The target is a DNA-binding protein from Bacillota.

Target sequence: MASYNYMMSADEVAQELNCSKSHAYKLVKAMNKELSAQGYITMAGRIPKAFWAKKMYGYEIAGN

Starting nanobody (VHH), numbered sequentially along the chain: QLQLVESGGGLVQPGGSLRLSCEASGFSVGSSGMAWYRQAPGKQRELVAFIFVDGSTDYADSVKGRFTISRDNAKNTVYLQMNSLRPEDTAIYYCAKAGVDSYGGIVVYWGKGTPVTVSS

All structures and binding outcomes described here were computed, and none was measured.

## Design 1: F52L

In the starting nanobody, our first reference, Phe52 of CDR2 lay against target Leu27, Met31, Trp52, Lys55 and Met56. Swapping it for leucine was predicted to be a step back from the reference. The variant could not be placed reliably on the target, so I can only infer that leucine was too small to cover this broad, mostly hydrophobic patch.

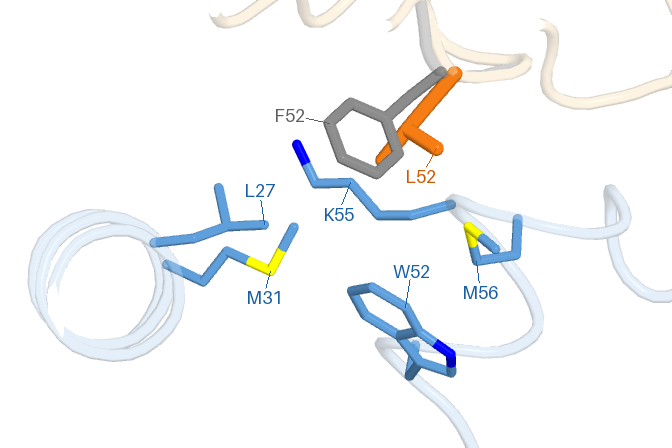
F52L laid onto the reference pose, with the old side chain gray, the new one orange, and target Leu27, Met31, Trp52, Lys55 and Met56 blue. The close-ups each come from a single predicted structure, whose polar contacts are dashed; some don't hold up in repeat predictions, and the text doesn't count them.

## Design 2: A98Y

Ala98 in CDR3 touched only target Tyr57. With A98Y, predicted binding went up sharply, and this design became the reference. The tyrosine kept that contact, reached target Glu16, Leu17 and Met56, and hydrogen-bonded to the Glu16 backbone. The ring probably filled space that a methyl group had left open, burying more nonpolar surface.

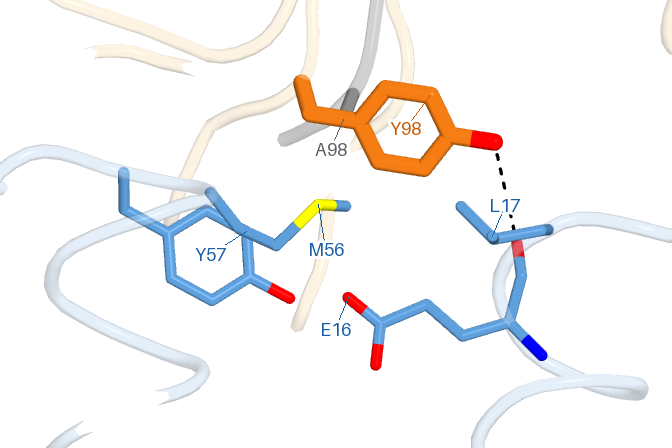
A98Y with target Glu16, Leu17, Met56 and Tyr57.

## Design 3: G33R

Gly33 in CDR1 made a main-chain hydrogen bond to the backbone of target Met56. With arginine there, the computed binding outlook was strongly negative, and no dependable pose emerged. Where backbones approach this closely there may be no room for a long side chain.

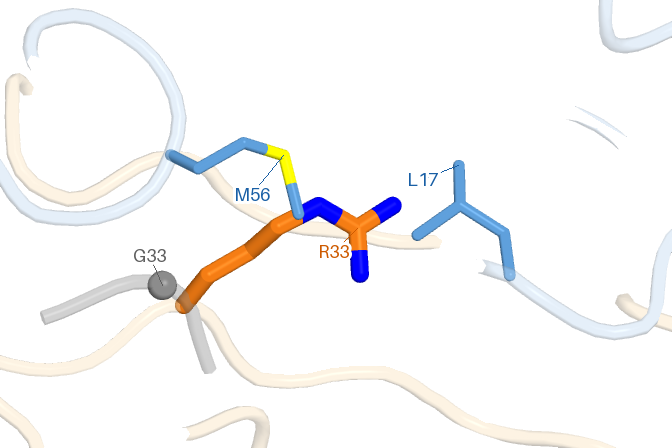
G33R with target Leu17 and Met56.

## Design 4: V100E

Val100 in CDR3 rested on target Tyr57. V100E merited a look because it impaired predicted binding. The glutamate gave up that packing and hydrogen-bonded to target Tyr59 instead, which probably did not repay the lost nonpolar contact and the cost of partly desolvating a charge.

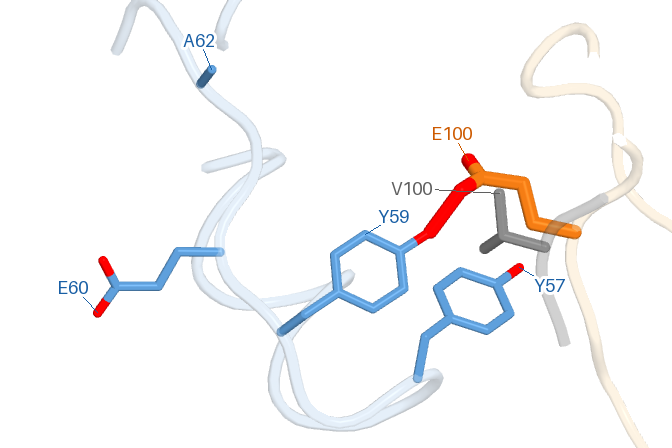
V100E with target Tyr57, Tyr59, Glu60 and Ala62.

## Design 5: G33H+F50S

This pair changed binder Gly33, the backbone partner of target Met56, and Phe50 of CDR2, which covered target Leu17 and Met56. The verdict on predicted binding was very unfavorable, and the model settled on no trustworthy pose. Histidine may have crowded the backbone pairing, as I suspected for arginine, but an aromatic contact was removed too, and the effects could not be separated.

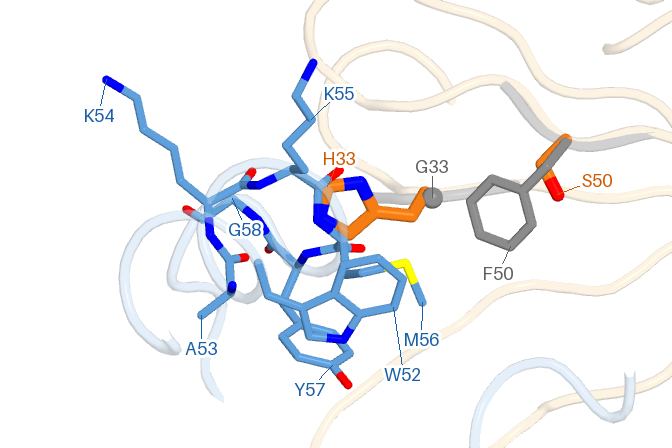
G33H+F50S laid onto the reference pose, with target residues Trp52 through Gly58.

## Design 6: S32R+V53I

Ser32 in CDR1 only grazed target Met56, while Val53 in CDR2 paired its backbone with that of target Lys55 and packed against Lys55 and Gly58. Together, S32R+V53I fell far behind the reference in predicted binding. The pose was too uncertain to read contacts from. Both swaps added bulk at or beside a backbone pairing, and either might have disturbed it.

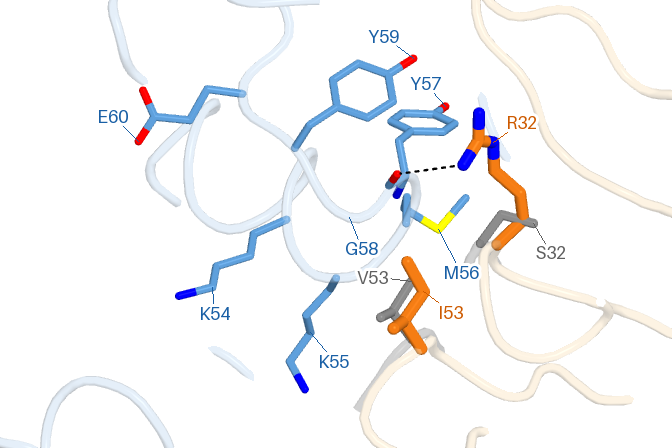
S32R+V53I with target residues Lys54 through Glu60.

## Design 7: S32L

Here binder Ser32, with its glancing contact to target Met56, was changed alone. When it became leucine, predicted binding dropped steeply. Leu32 actually gained packing against target Tyr57, so the contacts did not explain the loss. A small polar residue may be needed to keep the loop in shape next to Gly33.

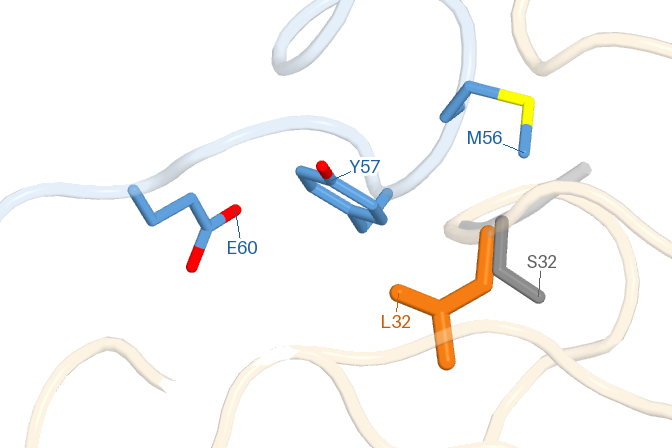
S32L with target Met56, Tyr57 and Glu60.

## Design 8: S28T+D58S

Ser28 in CDR1 had no lasting contact with the target, whereas Asp58 in CDR2 hydrogen-bonded to target His23 and lay against His23 and Leu27. The predicted outlook for S28T+D58S was positive, and both swaps joined A98Y in the reference.

Thr28 still made no consistent contact, and Ser58 kept the hydrogen bond. Target His23 also gained packing from binder Leu47 and a hydrogen bond from the backbone of binder Tyr59, while binder Val53 reached target Tyr57. The smaller, neutral serine may have let this edge settle closer, though neither swap was tested alone.

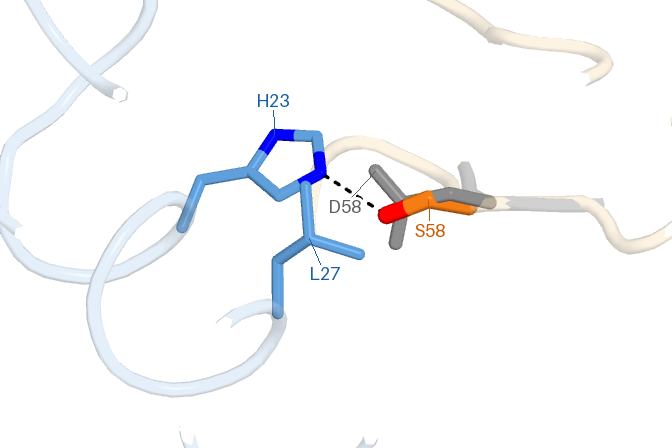
D58S with target His23 and Leu27.

## Design 9: I106K

Ile106 in CDR3 held a hydrocarbon side chain against target Glu16. I106K deserved attention because it improved predicted binding, and it was carried into the reference.

Lys106 formed a salt bridge with Glu16 and lay along target Tyr57. Binder Lys97 gained a salt bridge to target Glu60, binder Tyr98 shifted its packing from Glu16 toward Tyr57, and binder Val53 let go of Tyr57. Lysine plausibly suited the site by offering a charge to the acid and methylenes to the ring.

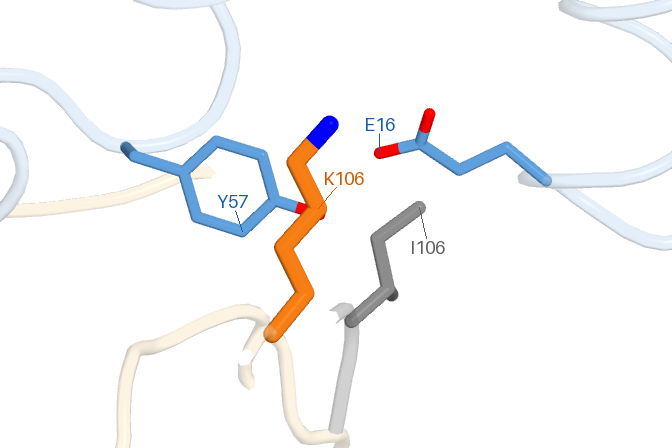
I106K with target Glu16 and Tyr57.

## Design 10: F52L+Y59F

In CDR2, Phe52 still spanned target Leu27, Met31, Trp52, Lys55 and Met56, and the backbone of binder Tyr59 bonded to target His23. For F52L+Y59F, the computed verdict was heavily unfavorable.

Leu52 reached only Lys55 and Met56, and Phe59 merely brushed His23. Other contacts rearranged, with binder Phe50 picking up target Leu27 and binder Lys97 losing its salt bridge. Since F52L had already ranked worse alone, the uncovered patch probably contributed, but the share due to Y59F remained unknown.

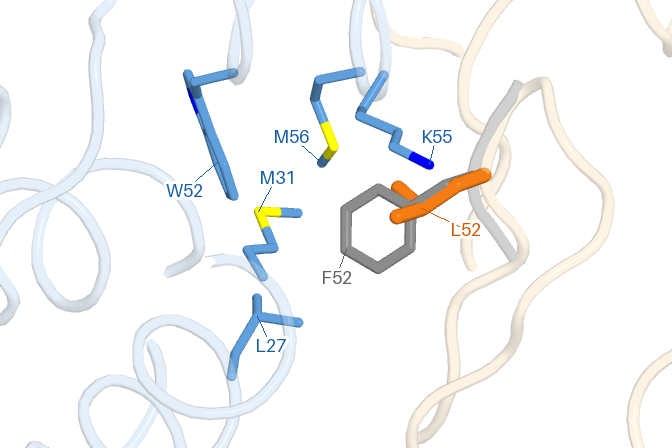
F52L with target Leu27, Met31, Trp52, Lys55 and Met56.

## Design 11: K106F

Binder Lys106 paired its charge with target Glu16 and leaned on Tyr57. Replacing it with phenylalanine gave a large predicted regression from the reference. The ring touched both residues but could form no salt bridge. The bridge from binder Lys97 to target Glu60 also went, as did the hydrogen bond from binder Tyr98. With isoleucine and phenylalanine both behind lysine, charge seemed to matter more here than hydrophobic bulk.

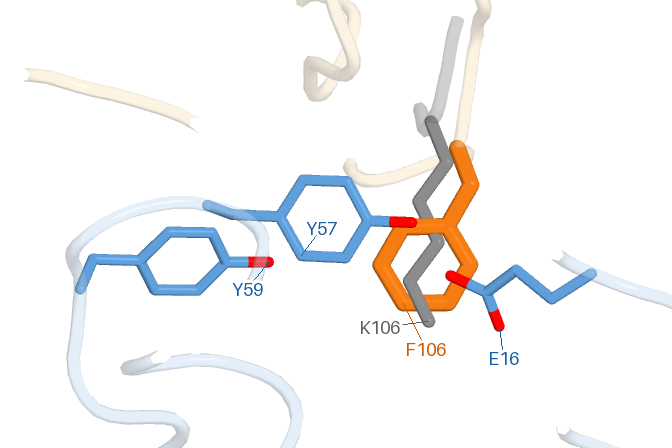
K106F with target Glu16, Tyr57 and Tyr59.

## Design 12: F52Q

This swap put glutamine in place of binder Phe52, over the target patch around Leu27, Met31 and Trp52. On making it, predicted binding went down a long way. Gln52 held on to target Lys55 alone, binder Phe50 slid from target Leu17 to Leu27, and binder Tyr59 and Tyr98 lost their hydrogen bonds. Like leucine, the polar amide apparently could not stand in for a broad aromatic face.

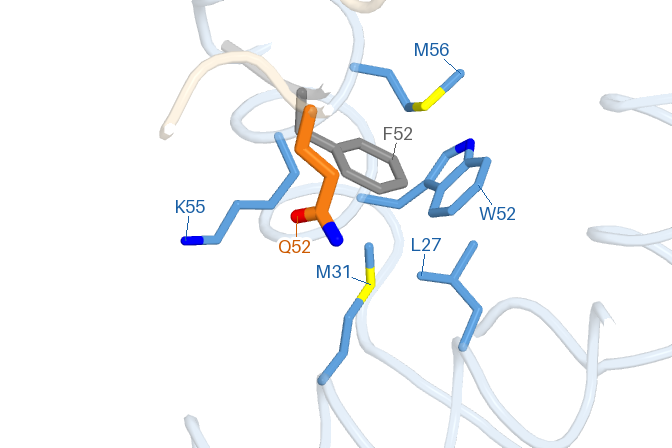
F52Q with target Leu27, Met31, Trp52, Lys55 and Met56.

## Design 13: S31T

Ser31 in CDR1 skimmed the target from Tyr57 to Glu60. The predicted outlook for S31T was about neutral, and the reference stood. Thr31 remained in faint contact with target Tyr57, Gly58 and Glu60, so the added methyl probably had little to gain or disturb at this rim.

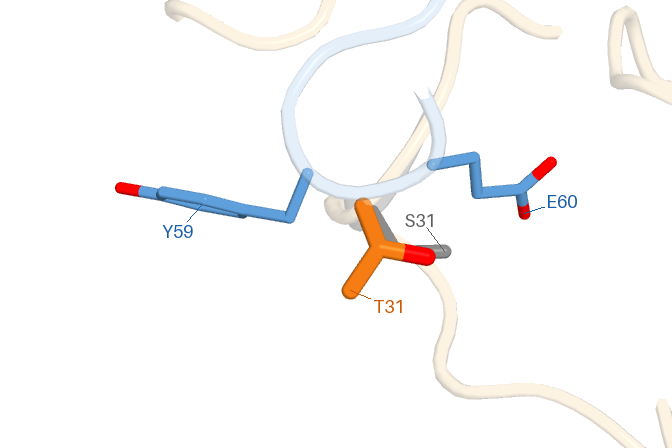
S31T with target Tyr59 and Glu60.

## Design 14: D54S

Asp54 in CDR2 packed and formed a salt bridge with target Lys55, but also sat near the like charge of target Glu34. D54S was worth examining because it severely weakened predicted binding. Serine made only a hydrogen bond to Lys55, and the binder also lost the Lys97 salt bridge and the Tyr98 hydrogen bond. The ion pair with Lys55 was probably worth more than any relief from repulsion.

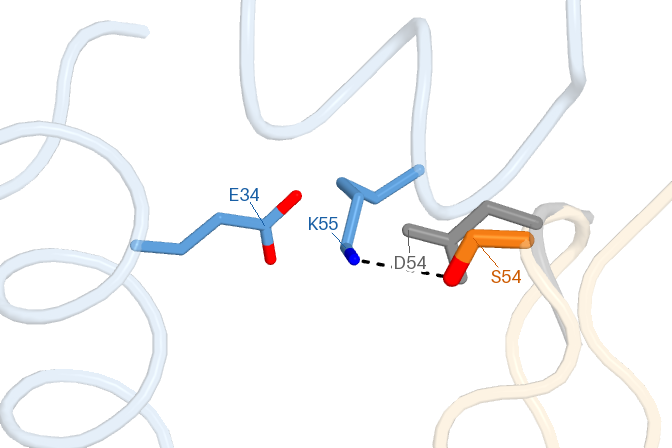
D54S with target Glu34 and Lys55.

## Design 15: G99W

Gly99 in CDR3 lay just within reach of target Tyr57 and Glu60. For G99W, the verdict on modelled binding was unfavorable. Despite its size, the tryptophan only brushed Tyr57, and neighboring binder Tyr98 lost its bond to the target Glu16 backbone. I suspect the bulk nudged the loop without burying useful surface.

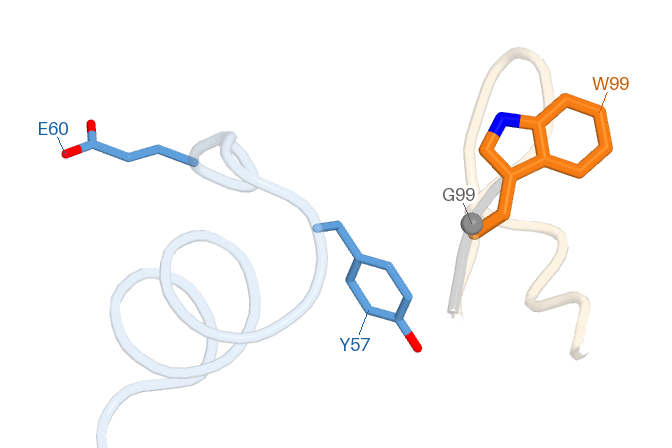
G99W with target Tyr57 and Glu60.

## Design 16: F50T

Phe50 in CDR2 sat against target Leu17 and Met56. F50T was predicted to be essentially level with the reference, and was not kept. Thr50 made no persistent contact, and the binder lost the Lys97 salt bridge along with backbone hydrogen bonds from Arg45 to target Asn18 and from Tyr59 to target His23. The contacts did not account for this tolerance, but it suggested that G33H was the likelier culprit in design 5.

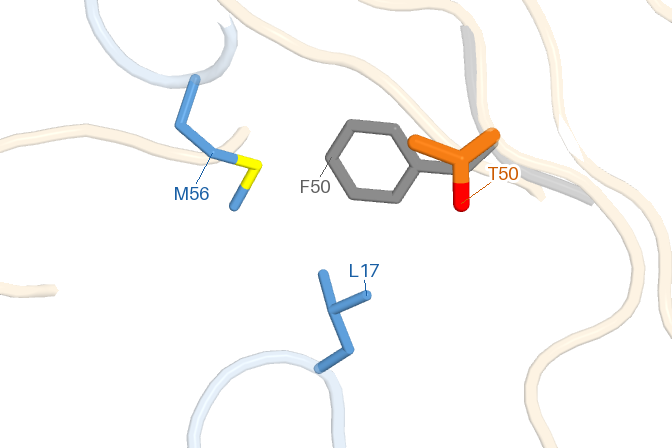
F50T with target Leu17 and Met56.

## Design 17: Y98F+G99D

In CDR3, Tyr98 bonded to the target Glu16 backbone and packed against Leu17, Met56 and Tyr57, while Gly99 lightly touched target Tyr57 and Glu60. With Y98F+G99D, predicted binding stayed about where it was, and the reference was retained.

Phe98 kept Leu17 and Met56 but lost Tyr57 and the hydrogen bond. Among other shifts, the binder's Lys97 bridge disappeared, and its Lys106 gained hydrogen bonds to the backbone of target Gln15 and Glu16. The ring may therefore matter more than the hydroxyl, although compensation within the pair could not be excluded.

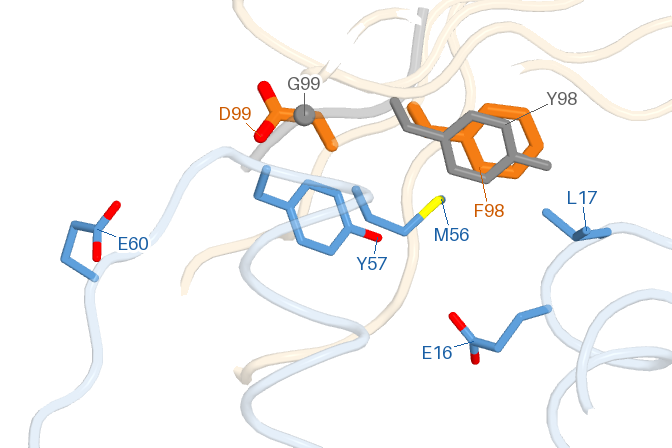
Y98F+G99D with target Glu16, Leu17, Met56, Tyr57 and Glu60.

## The best design and what the target wants

The best of the series was design 9, carrying S28T+D58S+A98Y+I106K. Its predicted binding ranked far above the start, and its interface was modelled with confidence.

Final sequence: QLQLVESGGGLVQPGGSLRLSCEASGFTVGSSGMAWYRQAPGKQRELVAFIFVDGSTSYADSVKGRFTISRDNAKNTVYLQMNSLRPEDTAIYYCAKYGVDSYGGKVVYWGKGTPVTVSS

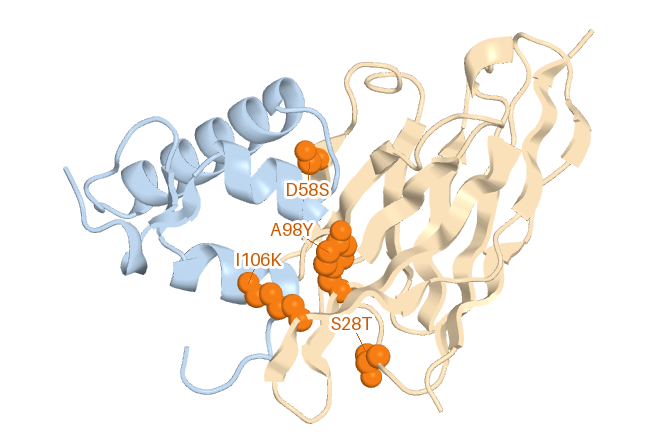
The whole final complex, with the target pale blue, the binder pale orange, and side chains that differ from the start as orange spheres.

The predictions favor aromatic rings at binder positions 52 and 98: phenylalanine over target Leu27, Met31 and Trp52, and tyrosine, or perhaps phenylalanine, over target Leu17 and Met56. Alongside these, binder Gly33 and Val53 pair backbones with target Met56 and Lys55, and this region appears to need Gly33 and Ser32 kept small.

Around that core, they favor complementary charges, with binder Asp54 facing target Lys55 and binder Lys106 facing target Glu16. Serine at binder position 58 seems to suit target His23, though it was only tested with S28T. The bridge from binder Asp61 to target Lys26 was never probed, and the one from binder Lys97 to target Glu60 could be lost with little predicted cost. Threonine was tolerated at binder positions 31 and 50.

On the binder, the predictions argue against bulk at 32, 33 or 99, leucine or glutamine at 52, removing the charge at 54, glutamate in place of Val100, and a hydrophobic side chain at 106.